Interviewer: A tyrosine at the very end of the target's chain marks one edge of this site. The target is a DUF424 domain-containing protein: MSDIRVKVHRRGGDVLIAACDSDLVGRKLMEGELRLEVSDEFYGGDRGNEEMLLNRLAMATMANLVGVNVCRIAAEHDFIDRECVMTIEGVPHAQMVRY

The starting design is a minibinder of 94 residues: NRKEFDTDYEAYKVKKAIESGELEEATDLSKKLASYILAKDPQADVSEMDRMMEEIIKIKDKEEKKEKLEEALELIIEGLNKIKKLGLKVIVIN

Computed backbone of the complex, before any changes:
């Protein structure tokens, strides 16, 4: 059973990976001026595991990550910097851009 | 050693590419900025940016293409300004 969702958004020369912990799909996170809707449309892709997430991130030109598990996996494999992970309602959130 | 994607500099590069007549480069950079806006703010509506870029690719007249790129850049800059308040840090990987 997968505990993450991964969606590939192809936008010309860019590959945008939207990934989140599975239990977050449908959540609306708000903290101060920060707002993030974990929509099925943007994040609700294939159910997956760590291996799938890493394969998708390797091909990505950009990524948007939400959740304890997806952010930890990405940071452990140097796709994001732990210092750049923020939280909204205690939920980790991070982004990556590849030149 | 950059930890954040510098959107002001990237927009400046588009502007300079337009001014120098490097219109394919300007188009490619503009499309990347529209994708960045969506990546940073999934609730952003980038559909008009996408439509404009599809039209721009088909333009053969250089002066017409330049004018449309300037219009698209204005819309992209507005989108970039809106997402600057999100305070997110983005890792740049080579």
């Amino acid at each position: 059973m997968s505990d993450i969702r991964v969606k590939v958004h192809r936008r010309g020369g860019d590959v945008l990976i939207a990934a989140c912990d599975s239990d977050l799909v449908g959540r609306k996170l708000m903290e101060g001026e920060l707002r993030l809707e974990v929509s099925d449309e943007f994040y609700g892709g294939d159910r997956g595991n760590e291996e799938m997430l890493l394969n998708r991130l390797a091909m990505a030109t950009m990524a948007n990550l939400v959740g304890v598990n997806v952010c930890r996996i990405a940071a452990e494999h140097d796709f994001i910097d732990r210092e750049c992970v923020m939280t909204i309602e205690g939920v980790p959130h991070a982004q990556m851009v590849r030149y | 050693n950059r930890k954040e994607f510098d959107t002001d500099y990237e927009a400046y590069k588009v502007k300079k590419a337009i001014e120098s007549g490097e219109l394919e480069e300007a188009t490619d950079l503009s499309k990347k900025l529209a994708s960045y806006i969506l990546a940073k703010d999934p609730q952003a509506d980038v559909s008009e940016m996408d439509r404009m870029m599809e039209e721009i690719i088909k333009i053969k007249d250089k002066e017409e293409k330049k004018e449309k790129l300037e219009e698209a850049l204005e819309l992209i800059i507005e989108g970039l300004n809106k997402i600057k308040k999100l305070g997110l840090k983005v890792i740049v990987i080579n």

How do they meet?

Designer: Every structure and effect here comes from a computed assessment of the interface, and none is measured. That tyrosine, the target's Tyr99, touches binder Phe5 and hydrogen bonds with binder Glu10. The binder's second helix lies across target Leu16 and Met62, beside the charged Arg11 and Asp14, and the following loop reaches target Glu37 and Phe42.

Interviewer: The first candidate changes binder Lys3 to Tyr, Lys40 to Tyr, Gln43 to His and Ile93 to Phe. Does that reduce affinity?

Designer: Yes, predicted affinity falls sharply. Originally, Lys40 hydrogen bonds to target Gln95 through its backbone and Gln43 rests on target Glu37, while the other two only graze the target. The variant cannot be placed reliably, and no single swap can be blamed. The start remains the working design.

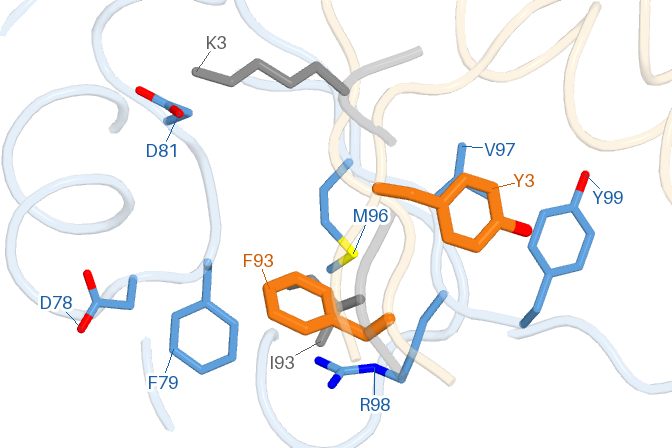
Ile93 to Phe and Lys3 to Tyr, with old side chains gray, new ones orange, and target residues, including Phe79 and Tyr99, blue. Throughout, dashed lines are the polar contacts of just the one model drawn; the text follows the consensus of the predictions, so the two can differ.

Interviewer: Would Lys31 to Leu, in the second helix, be expected to raise or lower binding?

Designer: Neither, most likely. Lysine brushes target Asp14, and leucine brushes Asp14 and Gly12. Binder Lys32 gains packing against Asp14, but position 31 itself seems peripheral. Lysine stays.

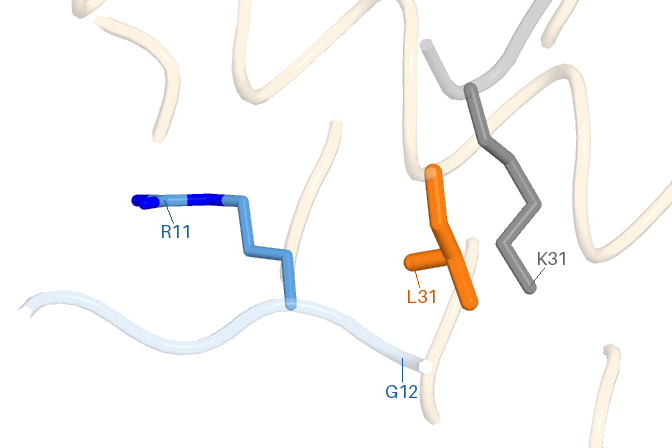
Lys31 to Leu, near target Arg11 and Gly12.

Interviewer: Is Ile91 to Thr, in the binder's strand, favourable or unfavourable?

Designer: It looks neutral in the prediction. Isoleucine skims target residues 95 to 97. Threonine sits against target Ile80, hydrogen bonds to the backbone of Asp81, and pairs its own backbone with Gln95 and Val97. Binder Lys32 meanwhile leaves target Met62. The contacts don't explain why the gains count for so little, and the swap is set aside.

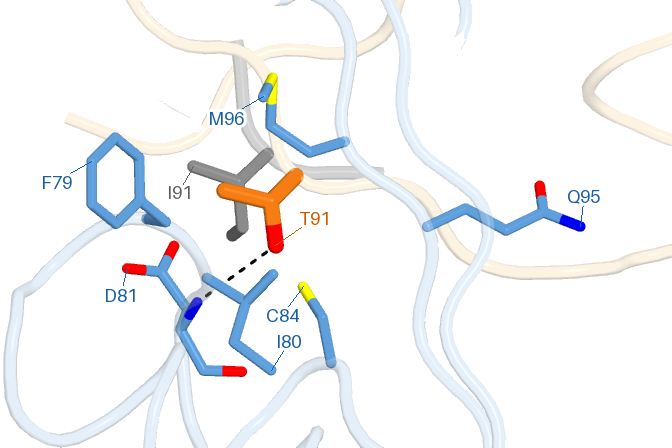
Ile91 to Thr, with target Ile80, Asp81, Gln95 and Met96.

Interviewer: Does Asp41 to Glu, in the loop after the second helix, impair binding?

Designer: Yes, modelled binding is badly impaired. Aspartate has no consistent target contact, and glutamate only just reaches target Arg35, so the interface offers little explanation. The shorter side chain may support the loop's shape. Aspartate stays.

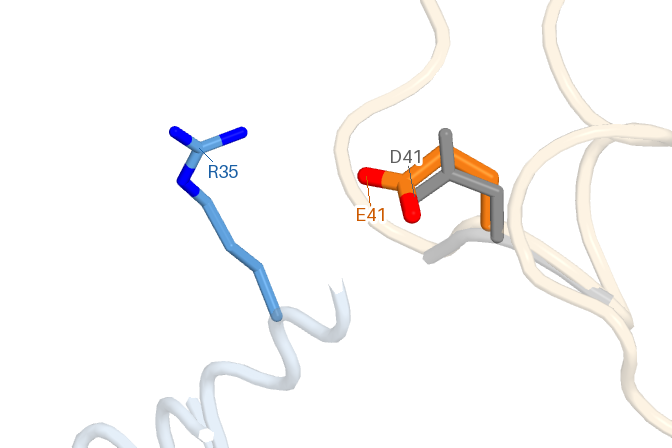
Asp41 to Glu, beside target Arg35.

Interviewer: How should Ala39 to Ser rank against the working design?

Designer: Far below it in predicted binding. This second-helix alanine nestles against target Leu16 and Met62, while its backbone hydrogen bonds to Asn64 and Gln95. With serine, no dependable arrangement emerges. A hydroxyl is probably costly to bury against such greasy neighbours, and alanine is kept.

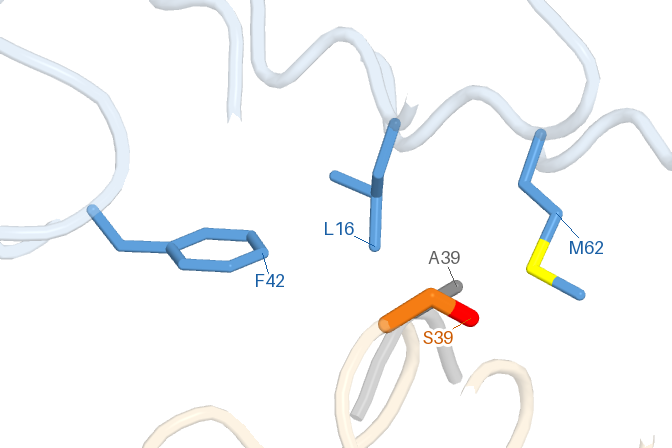
Ala39 to Ser, with target Leu16, Phe42 and Met62.

Interviewer: Is binding preserved, improved or reduced following Val90 to His?

Designer: Preserved, by the prediction. Valine, in the loop before the strand, lightly touches target Gln95, and histidine finds no lasting partner. New contacts elsewhere, including a salt bridge from binder Arg2 to target Asp81, bring no net benefit. Valine remains.

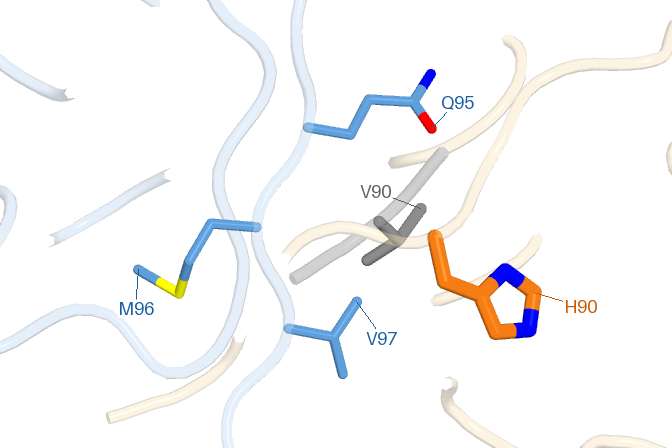
Val90 to His, alongside target Gln95, Met96 and Val97.

Interviewer: Does Lys40 to Val, at the end of the second helix, reduce affinity?

Designer: No, computed affinity increases, and this becomes the working design. Lysine lies against target Gln95 and makes a backbone hydrogen bond to it, whereas valine only grazes Gln95 and Asn64. However, binder Asp41 gains a salt bridge with target Arg35. The benefit may be indirect, since removing a neighbouring positive charge could free the aspartate to pair with the target.

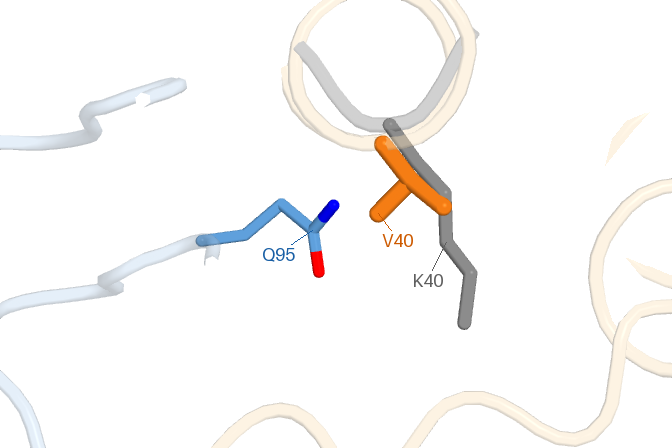
Lys40 to Val, next to target Gln95.

Interviewer: With Val40 in place, would Leu38 to Gln raise or lower binding?

Designer: It is expected to lower it greatly. From the second helix, leucine covers target Arg11, Leu16 and Phe42. Glutamine trades that packing for a hydrogen bond to Arg11, and binder Ser35 gains one to target Asp14. Polar bonds apparently cannot replace the hydrophobic cover, so leucine stays.

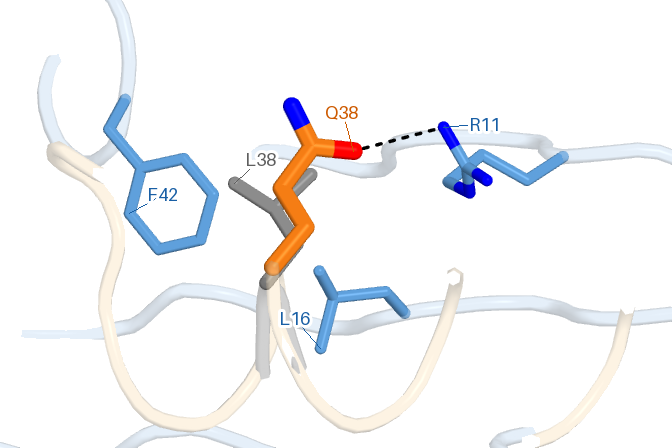
Leu38 to Gln, among target Arg11, Leu16 and Phe42.

Interviewer: Is Gln43 to Ile favourable or unfavourable?

Designer: Strongly unfavourable, as modelled. Both loop residues lean on target Glu37, but only glutamine hydrogen bonds to its backbone. The bridge from binder Asp41 to target Arg35 also disappears. Those polar losses seem to outweigh new packing between binder Val90 and target Met96, and the swap is dropped.

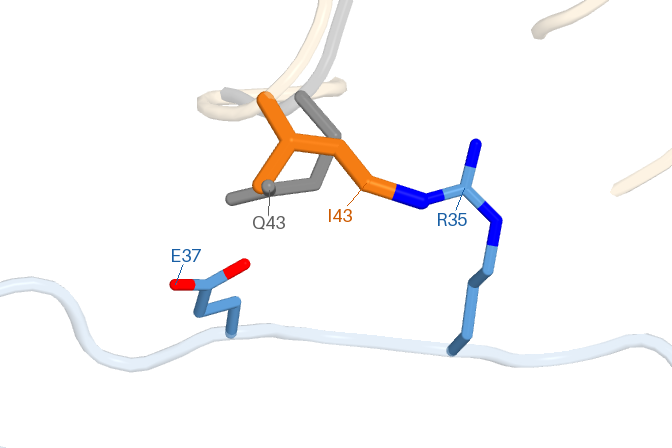
Gln43 to Ile, with target Arg35 and Glu37.

Interviewer: Does Ile91 to Thr impair binding when the design carries Val40?

Designer: No, it improves predicted binding and joins the working design. Here isoleucine rests on target Cys84. Threonine instead contacts target Ile80 and Met96, hydrogen bonds to the backbone of Asp81, and pairs backbones with Gln95 and Val97. Binder Val90 also gains target Met96, though binder Glu10 loses its bond to target Tyr99. Threonine plausibly fits because it keeps the branched shape that strands favor while adding a hydroxyl. Similar contacts gave no gain earlier, so its value seems to depend on the rest of the binder.

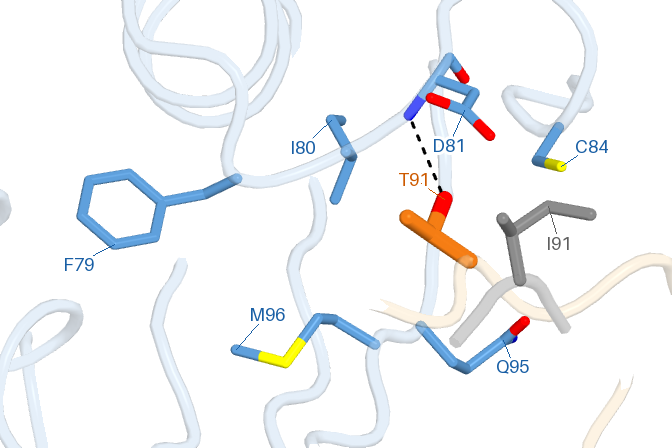
Ile91 to Thr, with target Ile80, Asp81, Cys84 and Met96.

Interviewer: Where does Arg2 to Leu rank against that design?

Designer: Level with it in computed binding. Neither residue holds a target contact from this loop at the start of the binder, which may explain the indifference. Arginine stays.

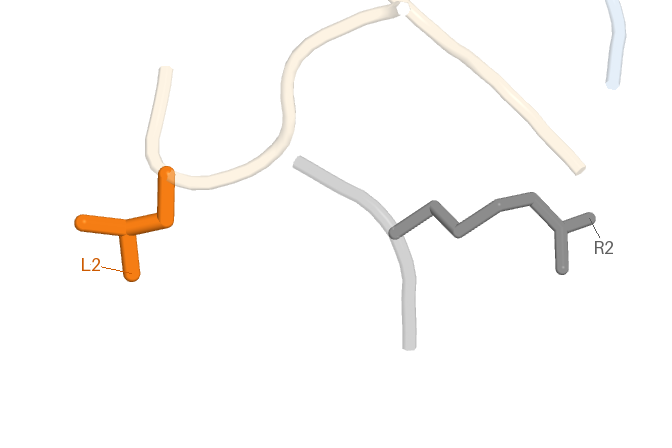
Arg2 to Leu, with the old binder laid onto the new pose and no target residue close enough to draw.

Interviewer: Following Ile93 to Leu, is binding preserved, improved or reduced?

Designer: It is predicted to be preserved. Both strand residues lie against target Met96 and Arg98 and pair backbones with Val97 and Tyr99. Leucine also reaches target Phe79, without a clear advantage. Either hydrophobic shape seems adequate, and isoleucine is retained.

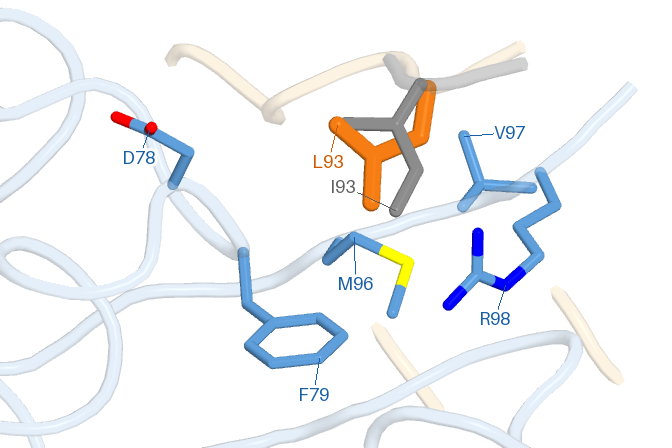
Ile93 to Leu, near target Phe79, Met96 and Arg98.

Interviewer: Does Thr91 to Arg reduce affinity?

Designer: Yes, modelled affinity decreases. Arginine keeps the strand pairing and the packing on target Ile80 and Met96. It loses threonine's bond to the backbone of target Asp81, but makes a salt bridge with that residue and a hydrogen bond to the backbone of Asp78. Binder Arg2 also pairs with target Glu83. The contacts alone don't explain the drop, though pinning down a long, flexible side chain may cost more than it returns. Threonine stays.

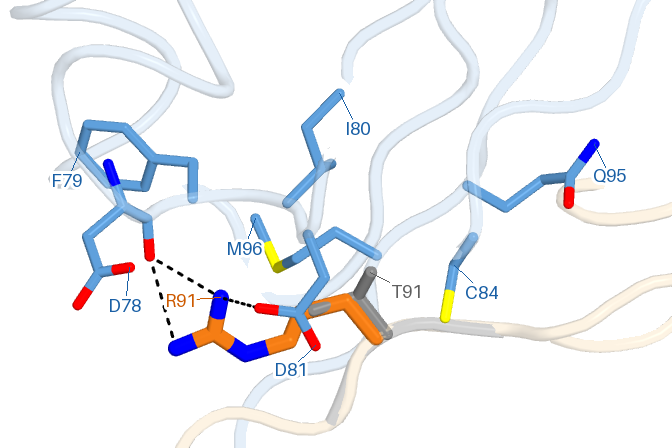
Thr91 to Arg, with target Asp78, Ile80, Asp81 and Met96.

Interviewer: Would combining Arg2 to Ile, Lys31 to Leu, Ser35 to Leu and Leu88 to Ile raise or lower binding?

Designer: Raise it, according to the prediction, and all four enter the working design. Leu35 gives up serine's hydrogen bond to target Arg11, but keeps its packing on Arg11, Asp14 and Met62 and adds Leu16. Ile2 reaches target Tyr99, where arginine had no regular partner. Ile88, in a loop, keeps target Met86 and adds Leu34, while Leu31 only skims the surface.

Elsewhere, binder Glu10 and Lys13 gain hydrogen bonds to target Tyr99. Binder Lys32 shifts its packing from target Met62 to Asp14, and binder Leu38 releases target Arg11 and Leu16. Broader hydrophobic contact is a plausible reason for the gain, but no one swap can take the credit.

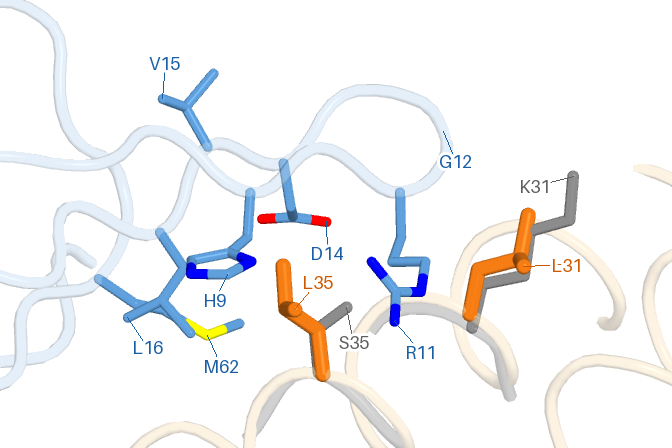
Ser35 to Leu and Lys31 to Leu, with target Arg11, Asp14, Leu16 and Met62.

Interviewer: Is a candidate with Lys13 to Val, Lys32 to His, Val92 to Thr and Ile93 to Asp favourable or unfavourable?

Designer: Unfavourable for predicted binding, so none is kept. Val13, in the first helix, loses the hydrogen bond to target Tyr99. His32 replaces a salt bridge to target Asp14 with a hydrogen bond. Thr92 bonds to the backbone of target Val97, which valine only brushed. Asp93 still touches target Arg98, but loses Phe79, Met96 and its backbone pairing. A charge on that hydrophobic patch could loosen the strand, although these swaps cannot be judged separately.

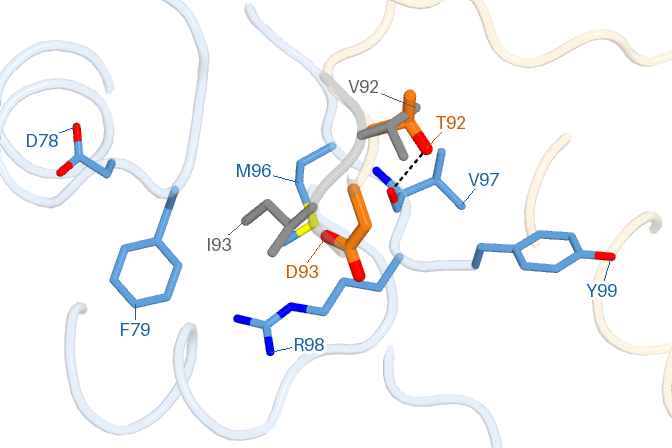
Ile93 to Asp and Val92 to Thr, with target Phe79, Met96, Val97 and Arg98.

Interviewer: Does Gln43 to Asn impair binding?

Designer: No, binding is expected to stay intact. Glutamine now rests against target Arg35, Leu36 and Glu37, and the shorter asparagine just reaches them. Given how isoleucine fared, polarity may matter more than close packing in this loop, though the surrounding designs differ. Glutamine remains.

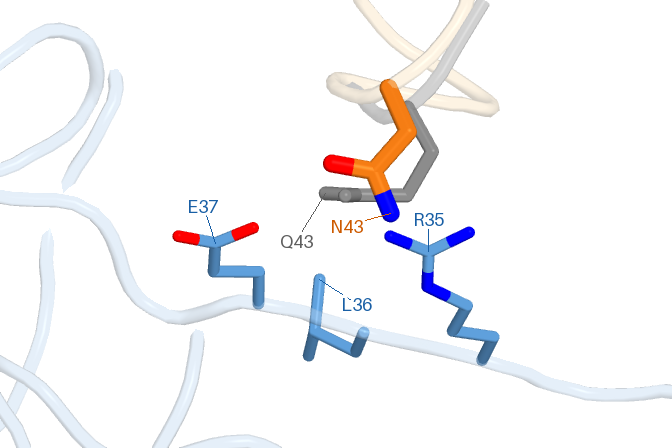
Gln43 to Asn, beside target Arg35, Leu36 and Glu37.

Interviewer: Which design ranks highest overall?

Designer: The one carrying Ile2, Leu31, Leu35, Val40, Ile88 and Thr91. Its predicted binding is far better than the start's, and its interface is modelled with confidence. Its sequence is: NIKEFDTDYEAYKVKKAIESGELEEATDLSLKLALYILAVDPQADVSEMDRMMEEIIKIKDKEEKKEKLEEALELIIEGLNKIKKLGIKVTVIN

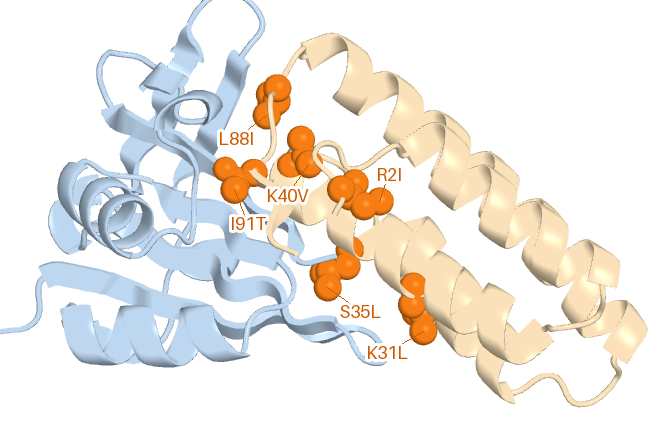
The whole final complex, with the target pale blue, the binder pale orange, and side chains that differ from the start as orange spheres.

Interviewer: What does this target want from a binder?

Designer: The predictions favor a helix with a hydrophobic face over target Leu16, Phe42 and Met62. Binder Leu38 and the small Ala39 have the clearest support, with Leu35 and Tyr36 beside them, and valine is preferred to lysine at 40. At the rim, binder Lys32 and Asp50 pair with target Asp14 and Arg11. The loop after the helix does best with aspartate at 41 and an amide at 43.

They also favor a strand paired with target residues 95 to 99, carrying threonine at binder position 91 and isoleucine or leucine at 93. Around target Tyr99, binder Ile2 and Phe5 supply packing, while Glu10 and Lys13 supply hydrogen bonds.

The predictions argue against polar replacements at binder positions 38 and 39, glutamate at 41, isoleucine at 43, arginine at 91 and, less certainly, aspartate at 93.